# Mutating a minibinder against a TfoX N-terminal domain-containing protein

The target was a TfoX N-terminal domain-containing protein from Bacteroidota.

Target sequence: MTAAETQFDAMAQALEGAEDVTRGKLFGHPSLQVKGKAFALRYHDELVFKLGRSRVDDLLATHPEAVRFDPSGKGRAMKDWLHVPLSLGVDWLAWAESARKFVHDHA

Starting binder sequence: RRRRRRSRRSRRRRRRFRRVLRRIRRQIRRAKRRGASSAELRAILDSNQQIKFDIYYELEEDEEDEEAPNAFAQEVDTLYDLVA

Structure prediction before any mutation:
């Protein structure tokens, strides 16, 4: 198992006990969902969180290895989504819960 | 003015997503007729990832229908379930 798979499973286990959180997919990529809407994604060997534009901008200012999620590779980065390498070693569960709250509150 | 502009963009995006879905479904049907394996069918779905995320991005930017990105994702991921 990759580090991303391990961390994603840990986040899933911790959050599935909470109300409204389920496992799903987004275009075949494993996701965590609240109200049927994805808030976290395992994208290849990295993690992606829907945190909202304001929070993404703040985190980019303090975490230079993170980038806006740009799955097309054409500079159409998704403004609400942060793409994070596992090397950052952040509090993944706290970031996942922040993403859950953002999506829950905007659903 | 905002409502009229939003409606036009929304119709254009809905036409694009229906067109993409029809194309993907057609590719899957053709491959099934020639006996493609689940792995081959999955590869067909995966080959269109950029287009799917482009549409998802455009629907997220459209505040008129907050459910639209989810509806699109659900239709595509139903195809992923069917080829599993």

Every structure and binding effect described here was predicted by computation rather than measured.

## Around the target's Phe27

Introducing A73G into the starting design, which served as the first reference, gave a large decline in predicted binding. Ala73, in helix 3 of the binder, had rested against the target's Phe27, and the mutant could not be placed on the target with confidence. Glycine lacks alanine's methyl group and makes a helix more flexible, so either the lost contact or a less stable helix may have been responsible.

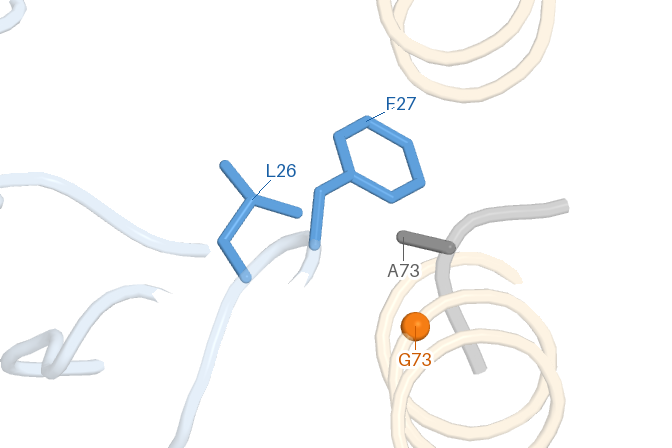
The A73G site, with the old side chain in gray, the new residue in orange and the target's Leu26 and Phe27 in blue. The close-ups each come from a single predicted structure, whose polar contacts are dashed; the text follows the consensus of the predictions, so the two can differ.

The binding prediction for Y56F+E63P was a gain. In helix 2 of the binder, Phe56 kept the tyrosine's contacts with the target's Leu26, Phe27 and Met78 and also reached its Trp81. Loop residue 63 made no lasting target contact as either glutamate or proline, and the binder's Glu67 lost a salt bridge to the target's Lys37. A ring without a hydroxyl may have suited the nonpolar patch, or proline may have stiffened the loop, but neither mutation was tested alone. This double mutant became the reference.

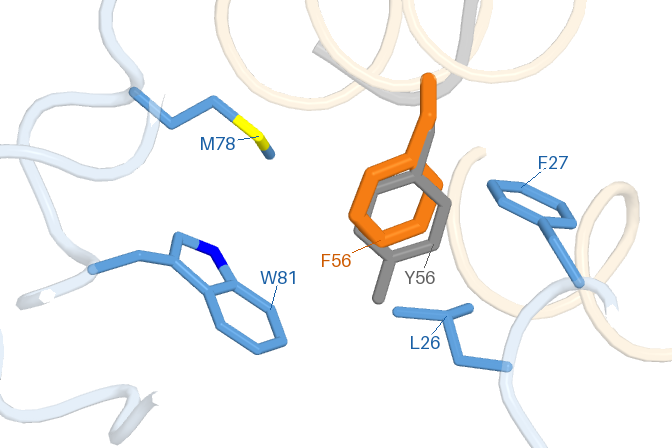
Y56F beside the target's Leu26, Phe27, Met78 and Trp81.

D77W was evaluated for its effect on binding, and the prediction was strongly unfavorable. The binder's Asp77, in helix 3, had lain against the target's Lys25 and formed a hydrogen bond to the backbone of its Phe27. Tryptophan touched the target's Gly24 and Lys25 but gave up that bond. Bulk was apparently a poor substitute for a well-placed polar group, even though the binder's Glu67 regained its salt bridge. The mutation was discarded.

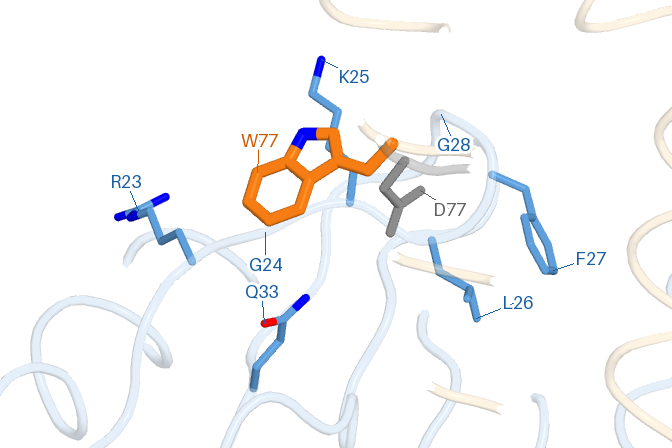
D77W with target residues including Gly24, Lys25, Leu26 and Phe27.

The Y80Q mutant's computed affinity was far lower than that of the reference. Tyr80, further along the binder's helix 3, had covered the target's Phe27 and Gly28 and hydrogen-bonded to the Phe27 backbone. With glutamine, no reliable bound arrangement emerged. Glutamine can also form hydrogen bonds, but it probably could not replace a rigid ring that both supplies a packing surface and holds a polar group in place. Tyr80 was retained.

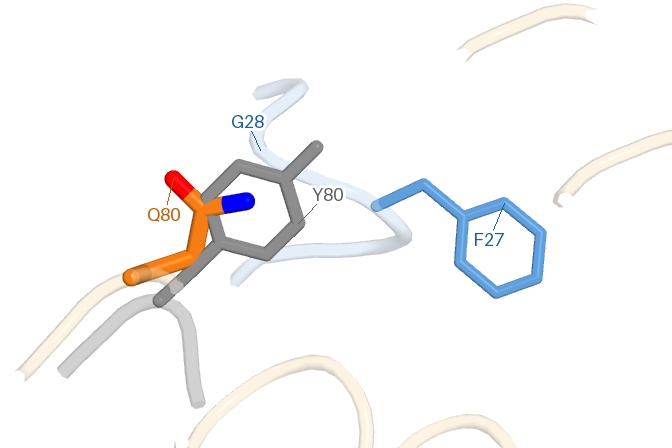
Y80Q next to the target's Phe27 and Gly28.

## Acidic side chains and their surroundings

Introducing D54W brought a decline in predicted binding. Asp54, in the binder's helix 2, had formed a salt bridge with the target's Arg76, whereas tryptophan simply lay against that arginine. Aromatic rings can interact well with arginine, but here the pairing of opposite charges seems to have been worth more. The reference stayed as it was.

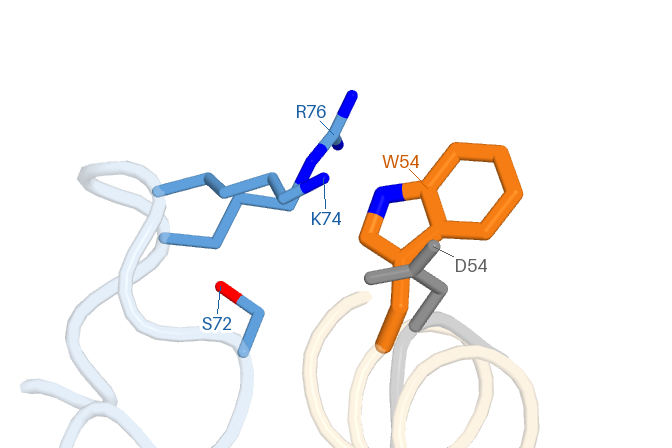
D54W with the target's Ser72, Lys74 and Arg76.

For D77E, the binding prediction was essentially no change. Like the binder's aspartate, glutamate contacted the target's Lys25 and hydrogen-bonded to the backbone of its Phe27. The site appeared to tolerate an extra methylene group when the negative charge and the backbone bond were preserved. With no clear advantage, the mutation was not carried forward.

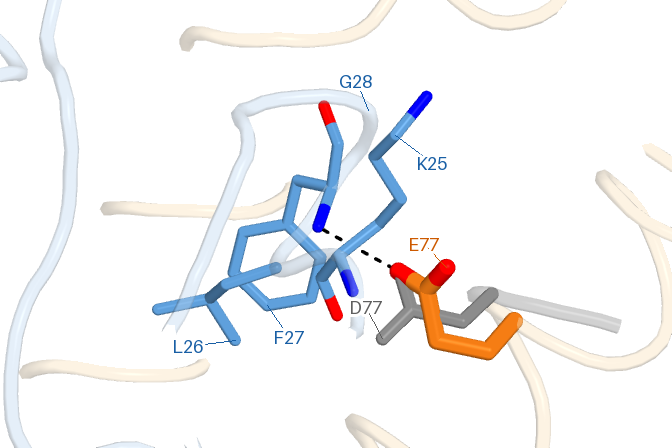
D77E alongside the target's Lys25, Leu26, Phe27 and Gly28.

When Q50P+F56L was assessed, its computed effect on binding was unfavorable. The binder's Gln50 had contacted the target's Ser72 and hydrogen-bonded to its backbone, while proline only grazed that serine. Leu56 still met the target's Phe27 and Met78 but no longer reached Leu26 or Trp81, and the binder's Gln49 lost its bond to the Phe27 backbone. Proline may have distorted helix 2, and leucine may have underfilled the nonpolar patch. Their effects could not be separated, and neither mutation was kept.

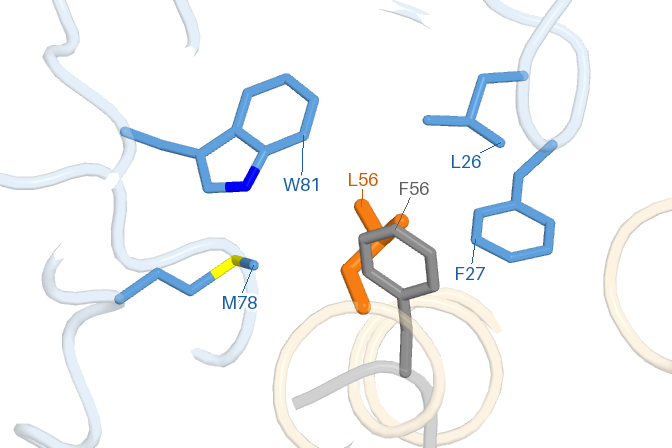
F56L with the target's Leu26, Phe27, Met78 and Trp81.

Compared with the reference, the A68M mutant had a lower predicted affinity. Neither alanine nor methionine at this helix 3 position made a persistent contact with the target. Elsewhere, the binder's Asp77 gained contact with the target's Phe27, and the binder's Gln49 lost its hydrogen bond to the target's His29. These indirect shifts did not clearly explain the result. Ala68 was retained.

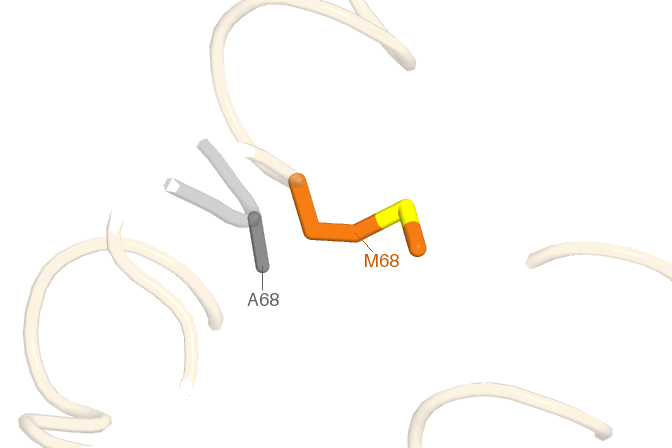
The A68M site, with no target residue near enough to be drawn.

## The target-facing side of helix 3

Introducing A73L produced a large drop in modelled binding. In the reference, the binder's Ala73 only brushed the target's Leu26 and Phe27, and with leucine the complex could no longer be modelled with confidence. A light contact need not mean that there is room to fill: the larger, branched side chain may have held helix 3 away from the target. The mutant was set aside.

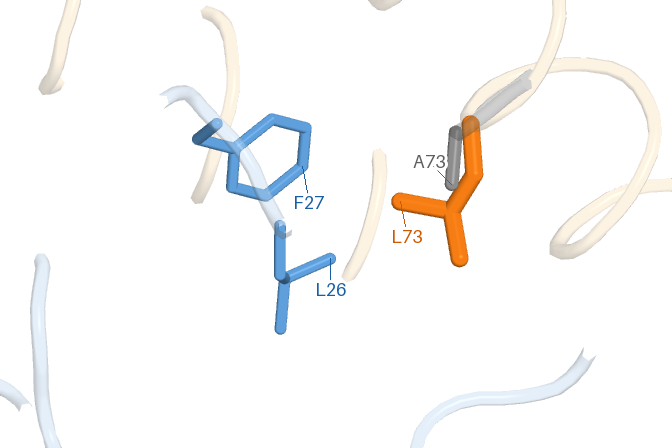
A73L facing the target's Leu26 and Phe27.

The binding prediction for A73G, this time in the Y56F+E63P background, was again a large loss. Although the binder's alanine made only glancing contact with the target's Leu26 and Phe27, removing its methyl group left the binder's placement uncertain. Together with the leucine result, this suggested a position suited to a residue that is both small and helix-forming. Ala73 stayed.

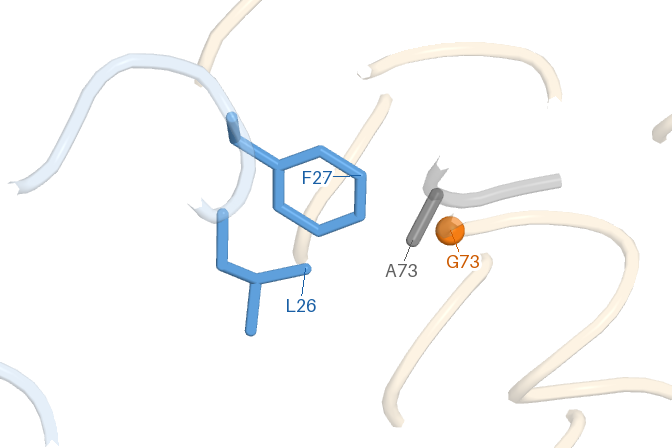
A73G near the target's Leu26 and Phe27.

D77N was evaluated next, and its predicted effect on binding was unfavorable. The binder's asparagine hydrogen-bonded to the backbone of the target's Lys25, whereas aspartate had bonded to that of Phe27. The two side chains are nearly the same size, which pointed to charge or hydrogen-bonding pattern as the cause. That reading also fitted the tolerance of glutamate and the large loss with tryptophan. Asp77 was kept.

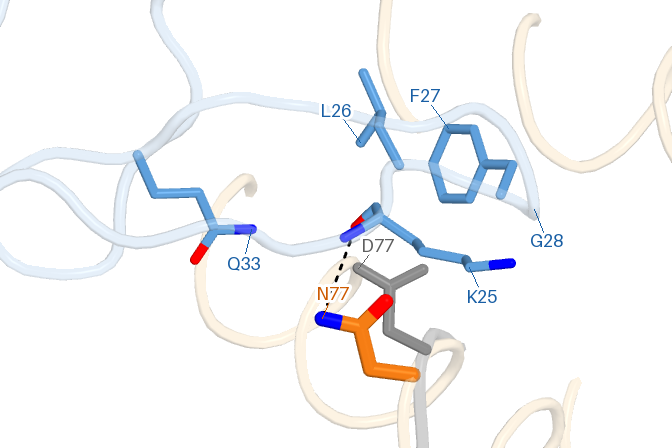
D77N with target residues including Lys25, Leu26, Phe27 and Gly28.

## The middle of helix 2 and neighboring contacts

The F53Q mutant's predicted affinity fell far below that of the reference. The binder's Phe53 had nestled among the target's Phe27, His29, Tyr43, Phe69 and Pro71, and the glutamine mutant yielded no dependable model of the complex. A pocket lined with rings generally favors a broad nonpolar partner, so a flexible amide probably left it poorly filled. The mutation was discarded.

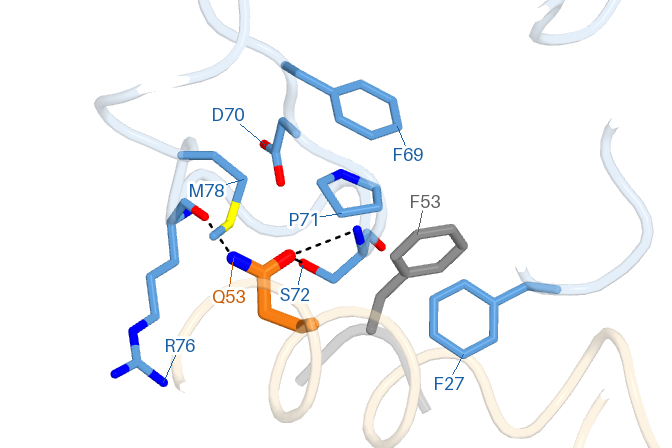
F53Q among target residues including Phe27, Phe69, Pro71 and Met78.

Introducing F53W gave an improvement in predicted binding. Tryptophan kept the contacts with the target's Phe27, Phe69 and Pro71 and exchanged those with His29 and Tyr43 for Leu26 and Met78. The larger ring system plausibly filled more of the nonpolar pocket, consistent with the loss seen with glutamine.

Other contacts shifted as well. The binder's Asn70 gained a hydrogen bond to the backbone of the target's Gly36, while the binder's Asp77 came against the target's Phe27 and the binder's Asp81 formed a salt bridge with the target's Lys25. The binder's Gln49, however, lost its hydrogen bonds to the target. This mutant became the reference, carrying F53W+Y56F+E63P.

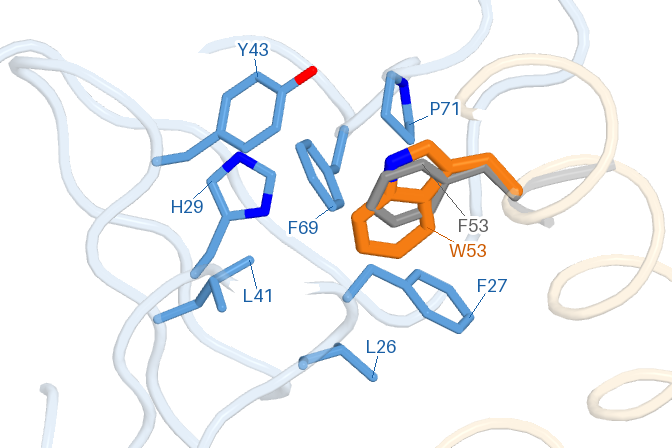
F53W among target residues including Leu26, Phe27, Tyr43, Phe69 and Pro71.

The binding prediction for E58S was little or no change. The binder's Glu58 had formed a salt bridge with the target's Arg76, and serine made no stable contact in its place. Meanwhile the binder's Gln49 recovered its bond to the target's Phe27 backbone, the binder's Tyr57 reached the target's Ala77, and the binder's Asn70 lost its backbone bond. These changes may have balanced out, or the salt bridge may have contributed little, as is common for exposed ion pairs. The reference was unchanged.

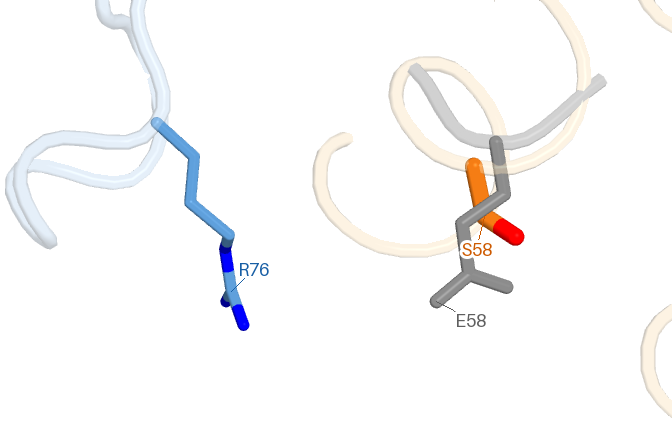
E58S opposite the target's Arg76.

K52I was assessed for its effect on binding, and the prediction was strongly favorable. Both lysine and isoleucine at this helix 2 position lay against the target's Phe27, but isoleucine offered a compact hydrocarbon surface with no charge, probably a better match for the ring. The binder's Gln49 also regained its hydrogen bonds to the target's His29 and Phe27 backbone, and the binder's Tyr57 met the target's Ala77, although the bond to the target's Gly36 was lost. The chemistry of a contact thus seemed to matter even when the partner stayed the same. K52I was added to the reference.

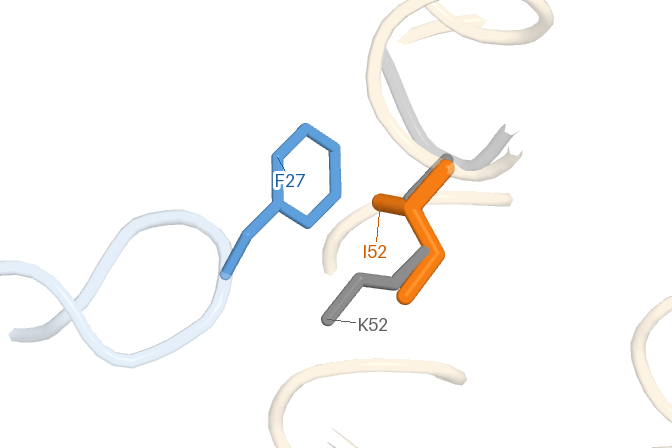
K52I against the target's Phe27.

The computed affinity of Q49S+F56L was lower than that of the new reference. The binder's Gln49 had hydrogen-bonded to the target's His29 and Phe27 backbone, and serine, presumably too short, reached neither. Leu56 kept the target's Phe27 and Met78 but lost Trp81. In the binder's helix 3, Tyr80 gained a bond to the target's Phe27 backbone, while Asp81 lost its salt bridge. Both mutants containing F56L had fared worse, but each carried another mutation, so leucine alone could not be blamed. The pair was not kept.

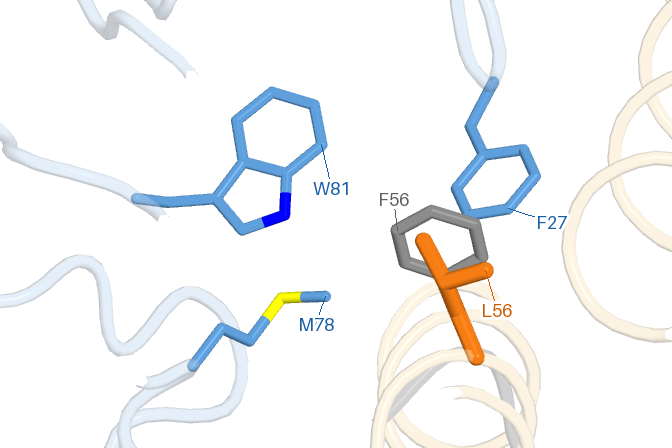
F56L beside the target's Phe27, Met78 and Trp81.

Introducing N70R+F72V into helix 3 led to a decline in predicted binding. The binder's Asn70 had rested against the target's Lys37, and arginine met Gly36 instead. Val72 still touched the target's Phe27, though with a smaller side chain than phenylalanine. In the binder's helix 2, Trp53 and Tyr57 lost their contacts with the target's Met78 and Ala77, respectively. The binder may have shifted on the target, but either mutation could have caused this, and both were dropped.

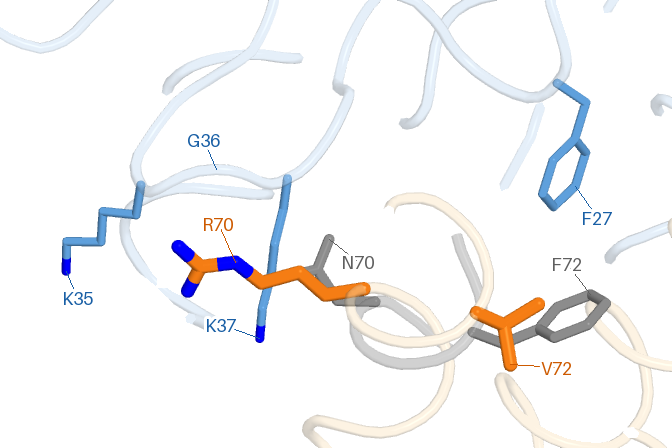
N70R+F72V with the target's Phe27, Lys35, Gly36 and Lys37.

## The interface as a whole

The best design carried K52I+F53W+Y56F+E63P. It was predicted to bind far better than the starting design, and its interface was modelled with confidence.

Final binder sequence: RRRRRRSRRSRRRRRRFRRVLRRIRRQIRRAKRRGASSAELRAILDSNQQIIWDIFYELEEDPEDEEAPNAFAQEVDTLYDLVA

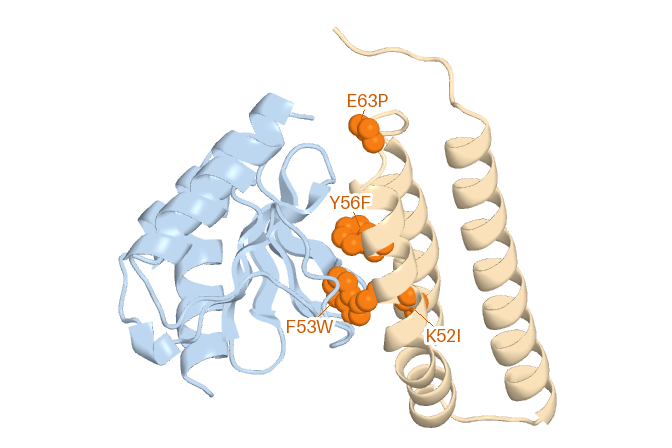
The final complex, with the target in pale blue, the binder in pale orange and the side chains that differ from the start as orange spheres.

The predictions favored a binder that surrounded the target's Phe27 with largely nonpolar side chains: Ile52, Trp53 and Phe56 from helix 2, and Phe72, Ala73, Val76 and Tyr80 from helix 3. Single mutations supported isoleucine over lysine at binder position 52, a large aromatic ring at 53, alanine at 73 and tyrosine over glutamine at 80. Support for phenylalanine at 56 and 72 came only from double mutants.

Around this core, the predictions favored a carboxylate at binder position 77, bonded to the target's backbone. The best design also kept Gln49 bonded to the target's His29 and Phe27 backbone. Its Glu58, Glu60, Glu61 and Asp81 paired with the target's Arg76, Lys50, Lys79 and Lys25, respectively, although Glu58 appeared dispensable. The binder's Asp54, which ended up hydrogen-bonded to the target's Ser72, was preferred to tryptophan.

The binder changes that the predictions most strongly disfavored were glutamine in place of the rings at 53 or 80, shrinking or enlarging Ala73, and trading the carboxylate at 77 for a bulky aromatic group.